Antibody recognition of the competence protein ComFB

The target is the bacterial competence protein ComFB.

Target sequence: MQLYNVMERVVKEALDDVMKINDSFCKCQECQVDIMAIALNQLPPKYVGTRKGEVYSKLNTLSNQFNSDAYREITKAIEVVKNKPHHETTPS

Starting antibody variable domains, each numbered sequentially: VH: QVQLVQSGAEVKKPGSSVKVSCKASGYDFEIYPSHWVRQAPGQGLEWIGYILVVFGETEYNQNFKDKATITADESTNTAYMELSSLRSEDTAFYFCARLSLIVAYWGQGTTVTVSS VL: DIQLTQSPSSLSASVGDRVTMSCKSSQSLLDSDSGIDLFAWYQQKPGKAPKLLIYWDGRRASGVPSRFSGSGSGTDFTLTISSLQPEDIATYYCHQLLELVTFGGGTKLEIK

Predicted complex (target, then binder):
């Protein structure tokens, strides 16, 4: 009995991927949450119901694109968080 | 750790079919497309298609629409690619992959040999 | 349909040489909103799966030596190896994810 936005899982995994290869930003939990929030607010939601693998909404474009969209929005969100941190910036 | 583990090598006769498996672990299988790519001996990489489980979506390279069928079993995090009506030109390495713009994870490859 | 054309198809060079190879796309791969090209370079050694080398605006993937660099944007992309090493013998592929998936035909790099 869970309704969820698939993009939350997509953005989290995409951020994990970015953190493996990019050391230019703070990776603390607070910065991760800020990055994901900014990215998610720029992405169309993809809600899924209780039965995984079923799509209850019409798809107008190929779904391969939504992963690329997540990486793009995360990249932009990282720059926002780097320039306006809620705490001290990452160590040099 | 992301891993893609493919089934073993296959030797097949012309006209038969083969089904290659790709078991995924270490990432969310249902939300990332599972891609299939082939490489004939001495040739480049050819994209075959993908399956995206969360939306029940498959997409194919036009050249493979009548050759390949891609499926998945979400309960085992396994993608499958079946090749039908095998011919000698289908002899190749077949890879499964999770492809993205900044990371790529590839299976070890499966050799399919089609010989009379 | 997006076509990727790589040149040259094969290349022979000596250890220490500067090596360049190119990839041209039939369509722009630049996402103007983010300034990122939806493009990457792969390295493949014989009998191995391809490895990601260079992505986006020329960033190196994890563990890729600094002698590898990528340049270009939109439709024209270049991979450069500043000082060729023996372990760089491989075939290099360009790759796009803007619409479906396309690989270039590859550039096979050999040492004289």
């Amino acid at each position: 009995m869970q309704l969820y936005n698939v993009m939350e899982r997509v953005v989290k995994e995409a951020l994990d991927d970015v953190m493996k290869i990019n050391d230019s930003f703070c990776k603390c939990q607070e910065c991760q949450v800020d990055i994901m929030a900014i990215a998610l607010n720029q992405l169309p939601p993809k809600y899924v119901g209780t039965r995984k693998g079923e799509v209850y909404s019409k798809l107008n474009t190929l779904s391969n694109q939504f992963n690329s969209d997540a990486y793009r929005e995360i990249t932009k969100a990282i720059e926002v968080v780097k320039n306006k941190p809620h705490h001290e910036t990452t160590p040099s | 750790q992301v891993q893609l583990v493919q089934s073993g090598a296959e030797v097949k006769k012309p006209g038969s079919s083969v089904k290659v498996s790709c078991k995924a672990s270490g990432y969310d299988f249902e939300i990332y497309p599972s891609h299939w790519v082939r490489q004939a001996p001495g040739q480049g990489l050819e994209w075959i298609g993908y399956i995206l489980v969360v939306f029940g979506e498959t997409e194919y390279n036009q050249n493979f629409k009548d050759k390949a069928t891609i499926t998945a079993d979400e309960s085992t995090n396994t993608a499958y690619m079946e090749l039908s009506s095998l011919r000698s030109e289908d002899t190749a390495f077949y890879f499964c992959a999770r492809l993205s713009l900044i990371v790529a994870y590839w299976g070890q490859g499966t050799t399919v040999t089609v010989s009379s | 349909d997006i076509q990727l054309t790589q040149s040259p198809s094969s290349l022979s060079a000596s250890v220490g040489d500067r090596v360049t190879m190119s990839c041209k796309s039939s369509q722009s791969l630049l996402d103007s909103d983010s300034g990122i090209d939806l493009f990457a370079w792969y390295q493949q050694k014989p009998g191995k799966a391809p490895k990601l080398l260079i992505y986006w605006d020329g960033r190196r993937a994890s563990g890729v030596p600094s002698r590898f660099s990528g340049s270009g944007s939109g439709t024209d992309f270049t991979l450069t190896i500043s000082s060729l090493q023996p372990e760089d013998i491989a075939t290099y592929y360009c790759h796009q994810l803007l619409e479906l998936v396309t690989f270039g035909g590859g550039t096979k790099l050999e040492i004289k």

All structures here are modeled, and every effect on binding is a prediction drawn from them rather than a measurement.

The first design combines heavy-chain Ile31→Glu, Phe55→Leu and Tyr105→Glu. Ile31 rests against target Val6, Arg9 and Val10, Phe55 lies on target Val55, Leu59, Ser63 and Phe66, and Tyr105 hydrogen-bonds to target Lys20. Together the substitutions are predicted to weaken binding, so the starting antibody remains the parent sequence. No reliable binding geometry emerges. Placing a charge beside the valines may be costly, but the three effects cannot be separated.

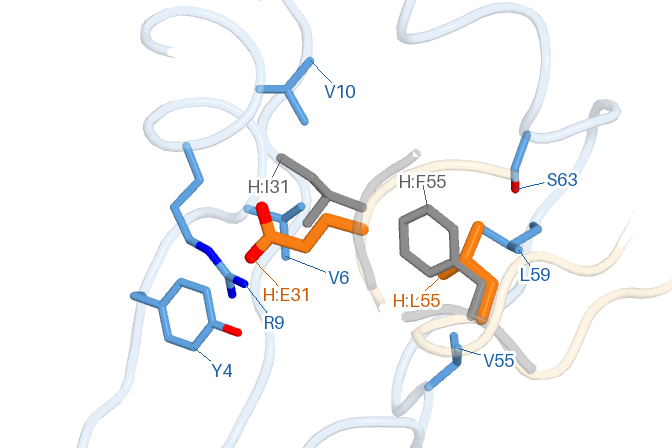
Heavy-chain Phe55→Leu and Ile31→Glu are overlaid on the parent's pose near target Val6, Arg9, Val10 and Leu59, with old side chains gray, new ones orange and target residues blue. Here and below, any dashes link polar atoms that lie close in one sampled model; some don't hold up in repeat predictions, and the text doesn't count them.

Light-chain Ile36→Gln replaces a side chain that touches target Thr75. With this substitution, recognition is expected to continue essentially unaltered, and the parent sequence stays. Gln36 finds no lasting partner, which suggests that the isoleucine contact contributes little.

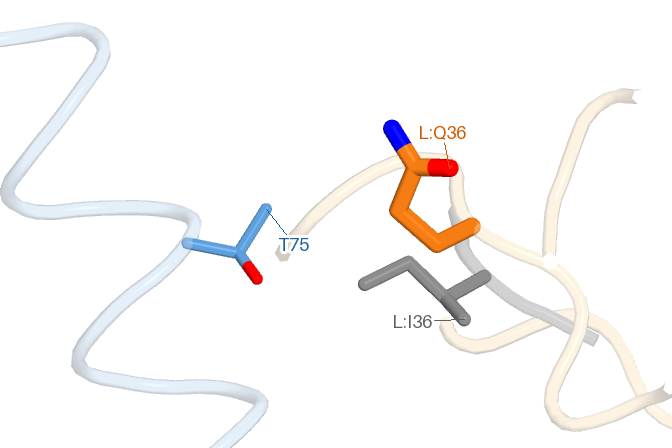
Light-chain Ile36→Gln is shown with target Thr75.

Light-chain Ser34→Tyr enlarges a residue lying against target Arg72. The variant is predicted to bind about as well as the parent sequence and is not retained. Tyr34 reaches target Arg72 and Lys76 and hydrogen-bonds to the Arg72 backbone. Heavy-chain contacts around target Ser63, Asn64 and Phe66 rearrange, however, and losses there may offset the gain.

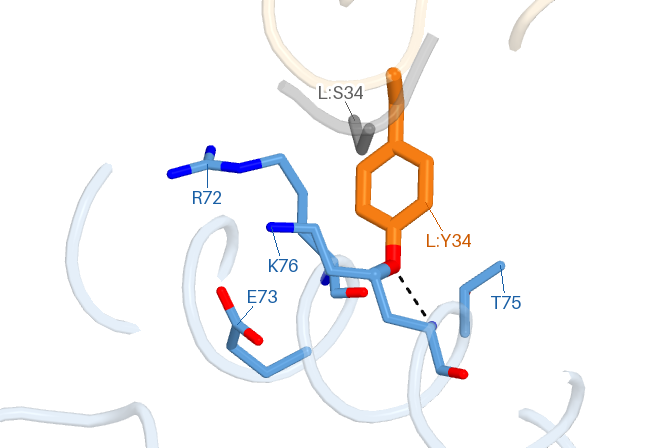
Light-chain Ser34→Tyr is shown with target Arg72, Glu73, Thr75 and Lys76.

Heavy-chain Ile31→Asp changes only the residue covering target Val6, Arg9 and Val10. Predicted binding deteriorates, and the parent sequence stands. The variant cannot be placed on the target with confidence. Although Arg9 might attract a carboxylate, the neighboring valines probably make this a poor place to strip water from a charge.

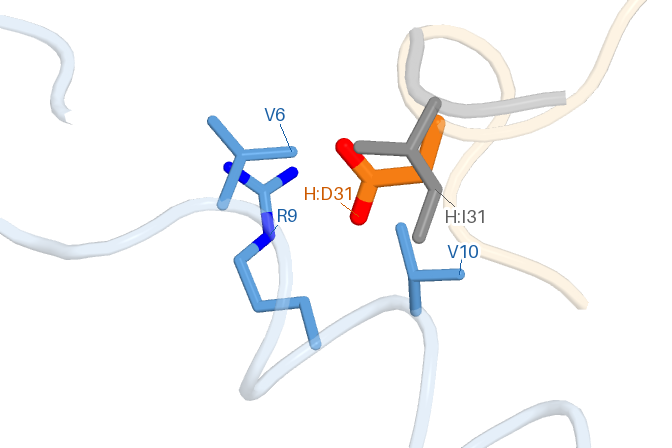
Heavy-chain Ile31→Asp is overlaid on the parent's pose beside target Val6, Arg9 and Val10.

Light-chain Asp33→Ser alters a residue with no persistent target contact. The modeled interaction keeps roughly the strength of the parent sequence, which is retained. Ser33 hydrogen-bonds to target Arg72, but heavy-chain hydrogen bonds to target Tyr71 and Lys20 disappear, possibly canceling the benefit.

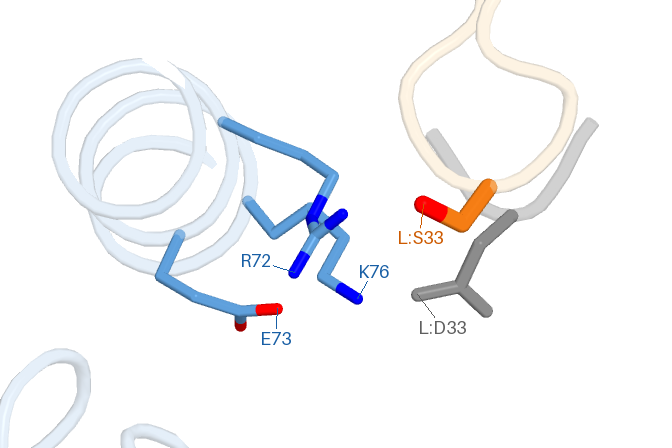
Light-chain Asp33→Ser is shown with target Arg72, Glu73 and Lys76.

The next design joins heavy-chain Ile31→Ser and Tyr50→Pro with light-chain Ser34→Thr. The original residues touch, respectively, the target's Val6–Arg9–Val10 patch, Asn64 and Arg72. The calculations predict weaker binding, and the design is dropped. Its position on the target is uncertain. Serine offers little nonpolar surface and proline may distort the backbone, so either could be responsible.

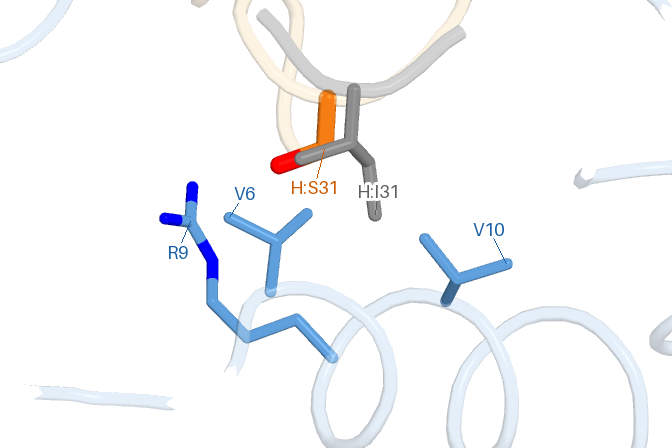
Heavy-chain Ile31→Ser is overlaid on the parent's pose beside target Val6, Arg9 and Val10.

Heavy-chain Val53→Thr introduces a hydroxyl at a second-loop position that makes no regular contact with ComFB. Recognition is expected to remain much the same, and the parent sequence is kept. Thr53 also stays clear of the target, and its similar shape presumably leaves the loop undisturbed.

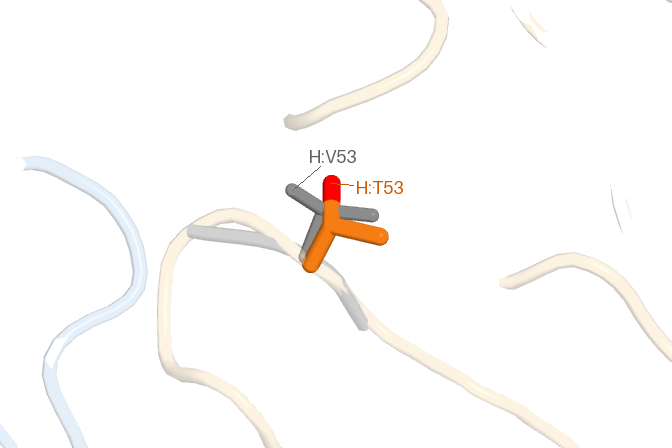
Heavy-chain Val53→Thr is shown with no target residue near enough to draw.

Heavy-chain Pro33→Ala, Leu52→Asn and Ser100→Gly come together. Pro33 grazes target Asn64 and Asn67, Leu52 leans on target Ser63 and Phe66, and Ser100 hydrogen-bonds to target Tyr71. This variant is predicted to be a worse binder than the parent sequence and is set aside. It adopts no dependable pose. Lost nonpolar packing, a missing hydroxyl and looser loops are all plausible causes.

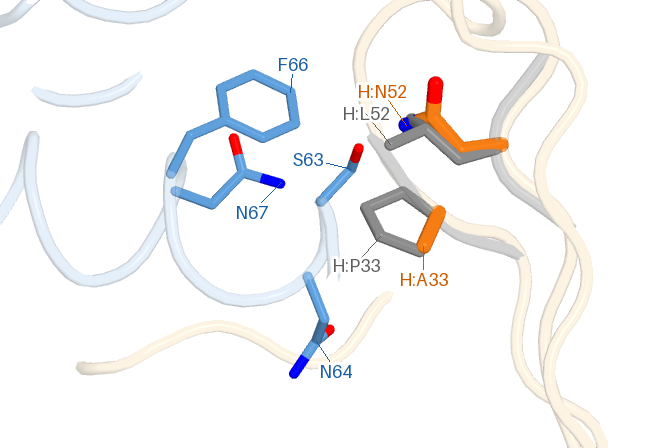
Heavy-chain Leu52→Asn and Pro33→Ala are overlaid on the parent's pose near target Ser63, Asn64, Phe66 and Asn67.

Heavy-chain Ile31→Val removes one carbon from the side chain on target Val6, Arg9 and Val10. Predicted binding improves, and this design becomes the parent sequence. Val31 still touches Arg9 and Val10, while heavy-chain Phe55 takes up contact with Val6. Heavy-chain Tyr32 gains a hydrogen bond to target Tyr71, and heavy-chain Arg98 a salt bridge to target Glu13, although some packing near target Ser63 is lost. Unlike glutamate, aspartate or serine, valine preserves a hydrophobic surface, and its smaller size may let neighboring residues settle more favorably.

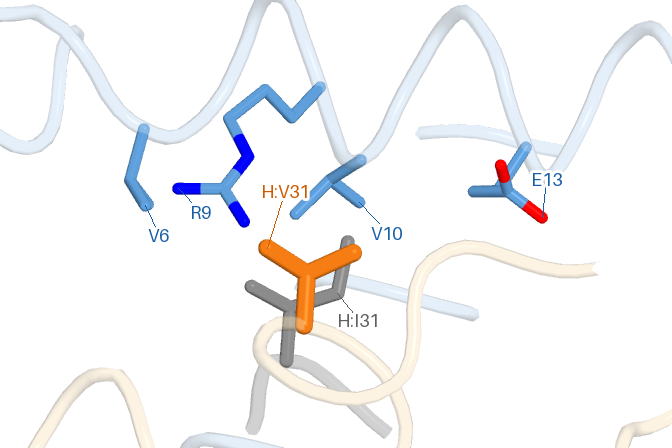
Heavy-chain Ile31→Val is shown with target Val6, Arg9, Val10 and Glu13.

Heavy-chain Asp28→Leu, Glu30→Asp and Phe55→Leu follow. Asp28 and Glu30 both form salt bridges with target Arg9, and Asp28 also makes a backbone hydrogen bond to target Glu13, despite their like charges. Phe55 now covers target Val6, Val48 and Phe66. The modeled interaction loses a great deal of strength, so the parent sequence stays. No trustworthy pose is found. Altering both partners of Arg9 while removing an aromatic ring may disturb too much at once.

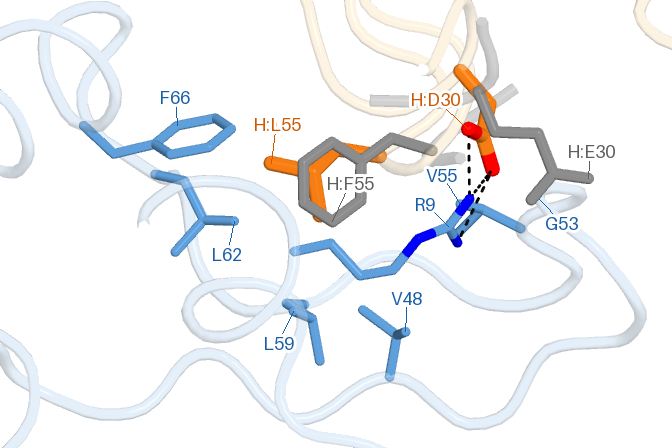
Heavy-chain Phe55→Leu and Glu30→Asp are shown with target Arg9, Val48, Leu59 and Phe66.

Another design combines heavy-chain Phe55→Trp and Glu59→Ser with light-chain Trp56→Val. Phe55 occupies the target's Val6–Val48–Phe66 patch, Glu59 has no stable partner, and Trp56 lies against target Tyr71. The substitutions are predicted to weaken binding and are not kept. Trp55 touches target Val6, Lys46, Asn60 and Phe66 but not Val48, while neither Ser59 nor Val56 engages the target. Losing the light-chain ring on Tyr71 is one likely cost, and an imperfect fit of the bulkier Trp55 may be another.

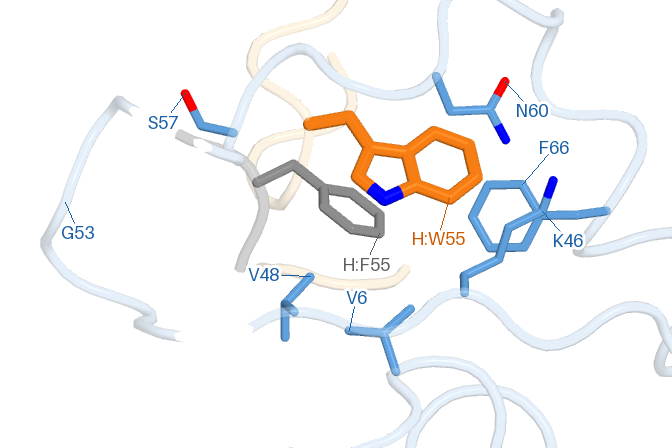
Heavy-chain Phe55→Trp is shown with target Val6, Lys46, Val48, Asn60 and Phe66.

Heavy-chain Gly56→Asp adds a charge where the parent sequence has no sustained target contact. Recognition is expected to continue about as before, and the substitution is left behind. Asp56 does not engage the target either, and is probably tolerated because it remains in water.

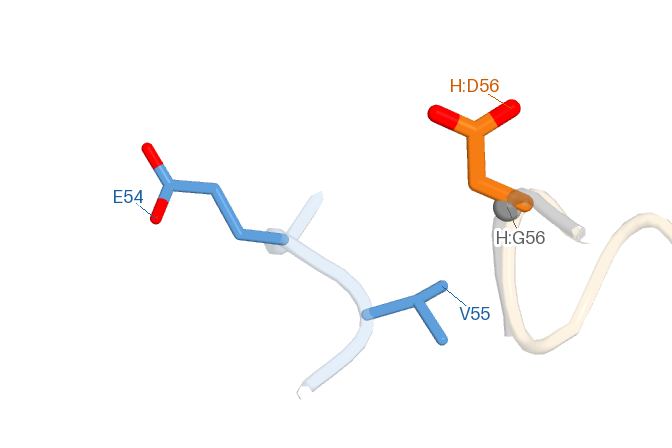
Heavy-chain Gly56→Asp is shown with target Glu54 and Val55.

Heavy-chain Tyr32→Phe is next combined with light-chain Ser34→Tyr and Leu38→Asp. Tyr32 touches target Glu13 and hydrogen-bonds to target Asp17 and Tyr71, Ser34 meets target Arg72, and Leu38 only brushes target Ser68. The variant is predicted to be a better binder and becomes the parent sequence. Phe32 gives up the hydrogen bonds but nestles among target Val10, Glu13, Asn67 and Tyr71. Tyr34 spreads over target Asp69, Arg72 and Glu73, hydrogen-bonding to the last. Asp38 forms a salt bridge with Arg72 and a hydrogen bond with target Gln65. Since Ser34→Tyr alone made little difference, the gain probably depends on one or both of its companions.

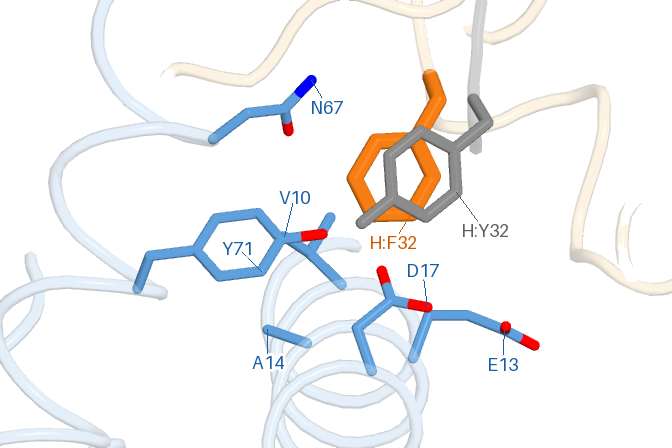
Heavy-chain Tyr32→Phe is shown with target Val10, Glu13, Asp17, Asn67 and Tyr71.

Heavy-chain Asp28→Pro and Tyr105→Ala accompany light-chain Tyr34→Leu. Asp28 engages target Arg9 and Glu13, Tyr105 now touches and hydrogen-bonds to target Asp17, and Tyr34 spans target Asp69, Arg72 and Glu73. Predicted binding deteriorates sharply, and the parent sequence is retained. Pro28, which has no backbone NH, keeps only its packing against Glu13. Ala105 makes no lasting contact, and Leu34 touches only Arg72. The simultaneous loss of polar bonds and surface coverage probably accounts for the decline.

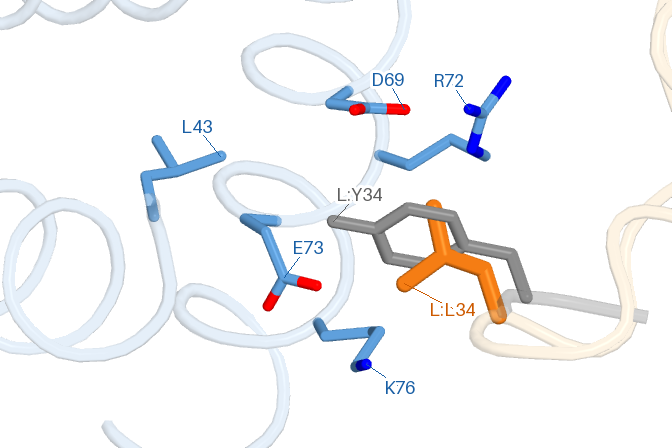
Light-chain Tyr34→Leu is shown with target Asp69, Arg72, Glu73 and Lys76.

Heavy-chain Phe55→Tyr and Tyr105→Ser are paired with light-chain Ser62→Tyr. Phe55 contacts target Val6, Lys46, Val48 and Phe66, Tyr105 holds target Asp17, and Ser62 touches target Ile21. The modeled interaction loses strength against the parent sequence, which stays in place. Tyr55 retains only Val48 and Phe66, Ser105 falls out of contact, and Tyr62 still meets Ile21. The added hydroxyl may suit the largely nonpolar site at position 55 poorly, and serine is probably too short to stand in for Tyr105.

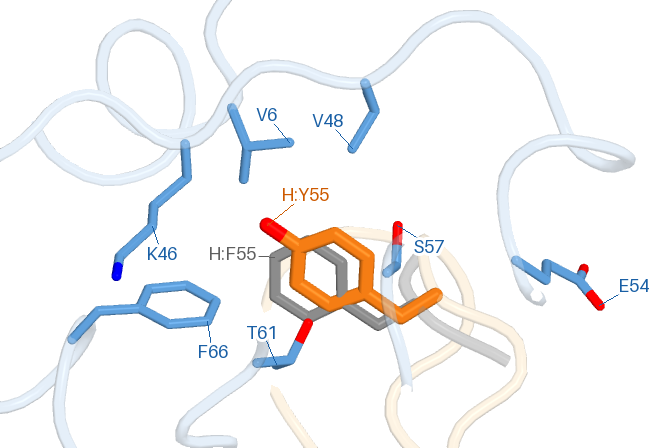
Heavy-chain Phe55→Tyr is shown with target Val6, Lys46, Val48 and Phe66.

Heavy-chain Asp28→Tyr and Leu101→Pro are combined with light-chain Ser62→Phe. Asp28 pairs with target Arg9 while lying near the like charge of target Glu13, Leu101 now lacks a consistent contact, and Ser62 touches target Ile21. The substitutions are predicted to strengthen binding, and all three are carried forward. Tyr28 lies across Arg9 and Glu13, keeping the backbone hydrogen bond and presumably relieving repulsion, while heavy-chain Glu30 still pairs with Arg9. Pro101 fits against target Ser68 and Tyr71 and may stiffen the third loop. Phe62 offers Ile21 a nonpolar ring. Their individual contributions remain unresolved.

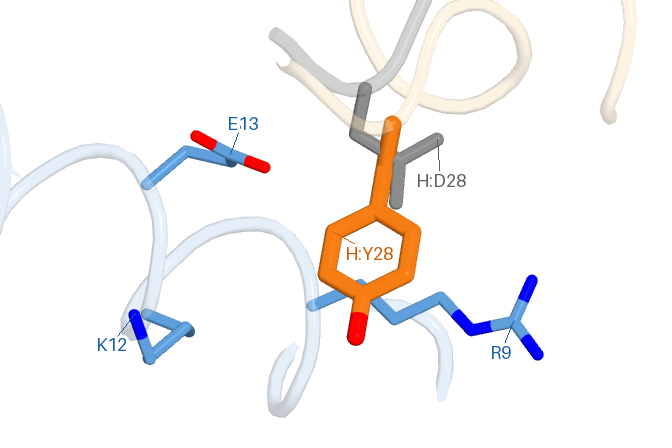
Heavy-chain Asp28→Tyr is shown with target Arg9, Lys12 and Glu13.

This design is the best overall, with far stronger predicted binding than the starting antibody, although its modeled interface is only moderately certain. It carries heavy-chain Asp28→Tyr, Ile31→Val, Tyr32→Phe and Leu101→Pro, and light-chain Ser34→Tyr, Leu38→Asp and Ser62→Phe.

Final sequence: VH: QVQLVQSGAEVKKPGSSVKVSCKASGYYFEVFPSHWVRQAPGQGLEWIGYILVVFGETEYNQNFKDKATITADESTNTAYMELSSLRSEDTAFYFCARLSPIVAYWGQGTTVTVSS VL: DIQLTQSPSSLSASVGDRVTMSCKSSQSLLDSDYGIDDFAWYQQKPGKAPKLLIYWDGRRAFGVPSRFSGSGSGTDFTLTISSLQPEDIATYYCHQLLELVTFGGGTKLEIK

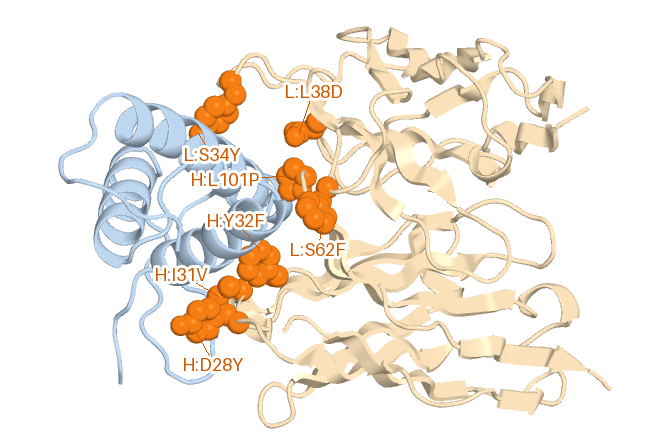
The whole final complex shows the target in pale blue, the antibody in pale orange, and side chains that differ from the start as orange spheres.

The predictions favor a binder that covers ComFB's nonpolar patches closely and supplies complementary charges beside them. The clearest preference is for a small hydrophobic residue at heavy-chain 31, against target Val6, Arg9 and Val10. Evidence from combined substitutions supports heavy-chain Phe55 on target Val6, Val48 and Phe66, and aromatic rings at heavy-chain 28 and 32 beside target Glu13. Target Tyr71 is enclosed by heavy-chain Phe32, Ser100, Pro101 and Ile102 and light-chain Trp56, while target Ile21 meets heavy-chain Ile102 and light-chain Phe62.

Among polar contacts, the favored model has heavy-chain Glu30 paired with target Arg9, heavy-chain Arg98 and Tyr105 with target Asp17, light-chain Asp31 and Asp38 with target Arg72, and light-chain Tyr34 with target Glu73. The predictions discourage charged or polar residues at heavy-chain 31. Less conclusively, because other substitutions always came with them, they also discourage replacing heavy-chain Phe55 or Tyr105 or light-chain Trp56, and placing leucine or proline at heavy-chain 28. The substitutions at heavy-chain 53 and 56 and light-chain 33 and 36 offer little predicted benefit.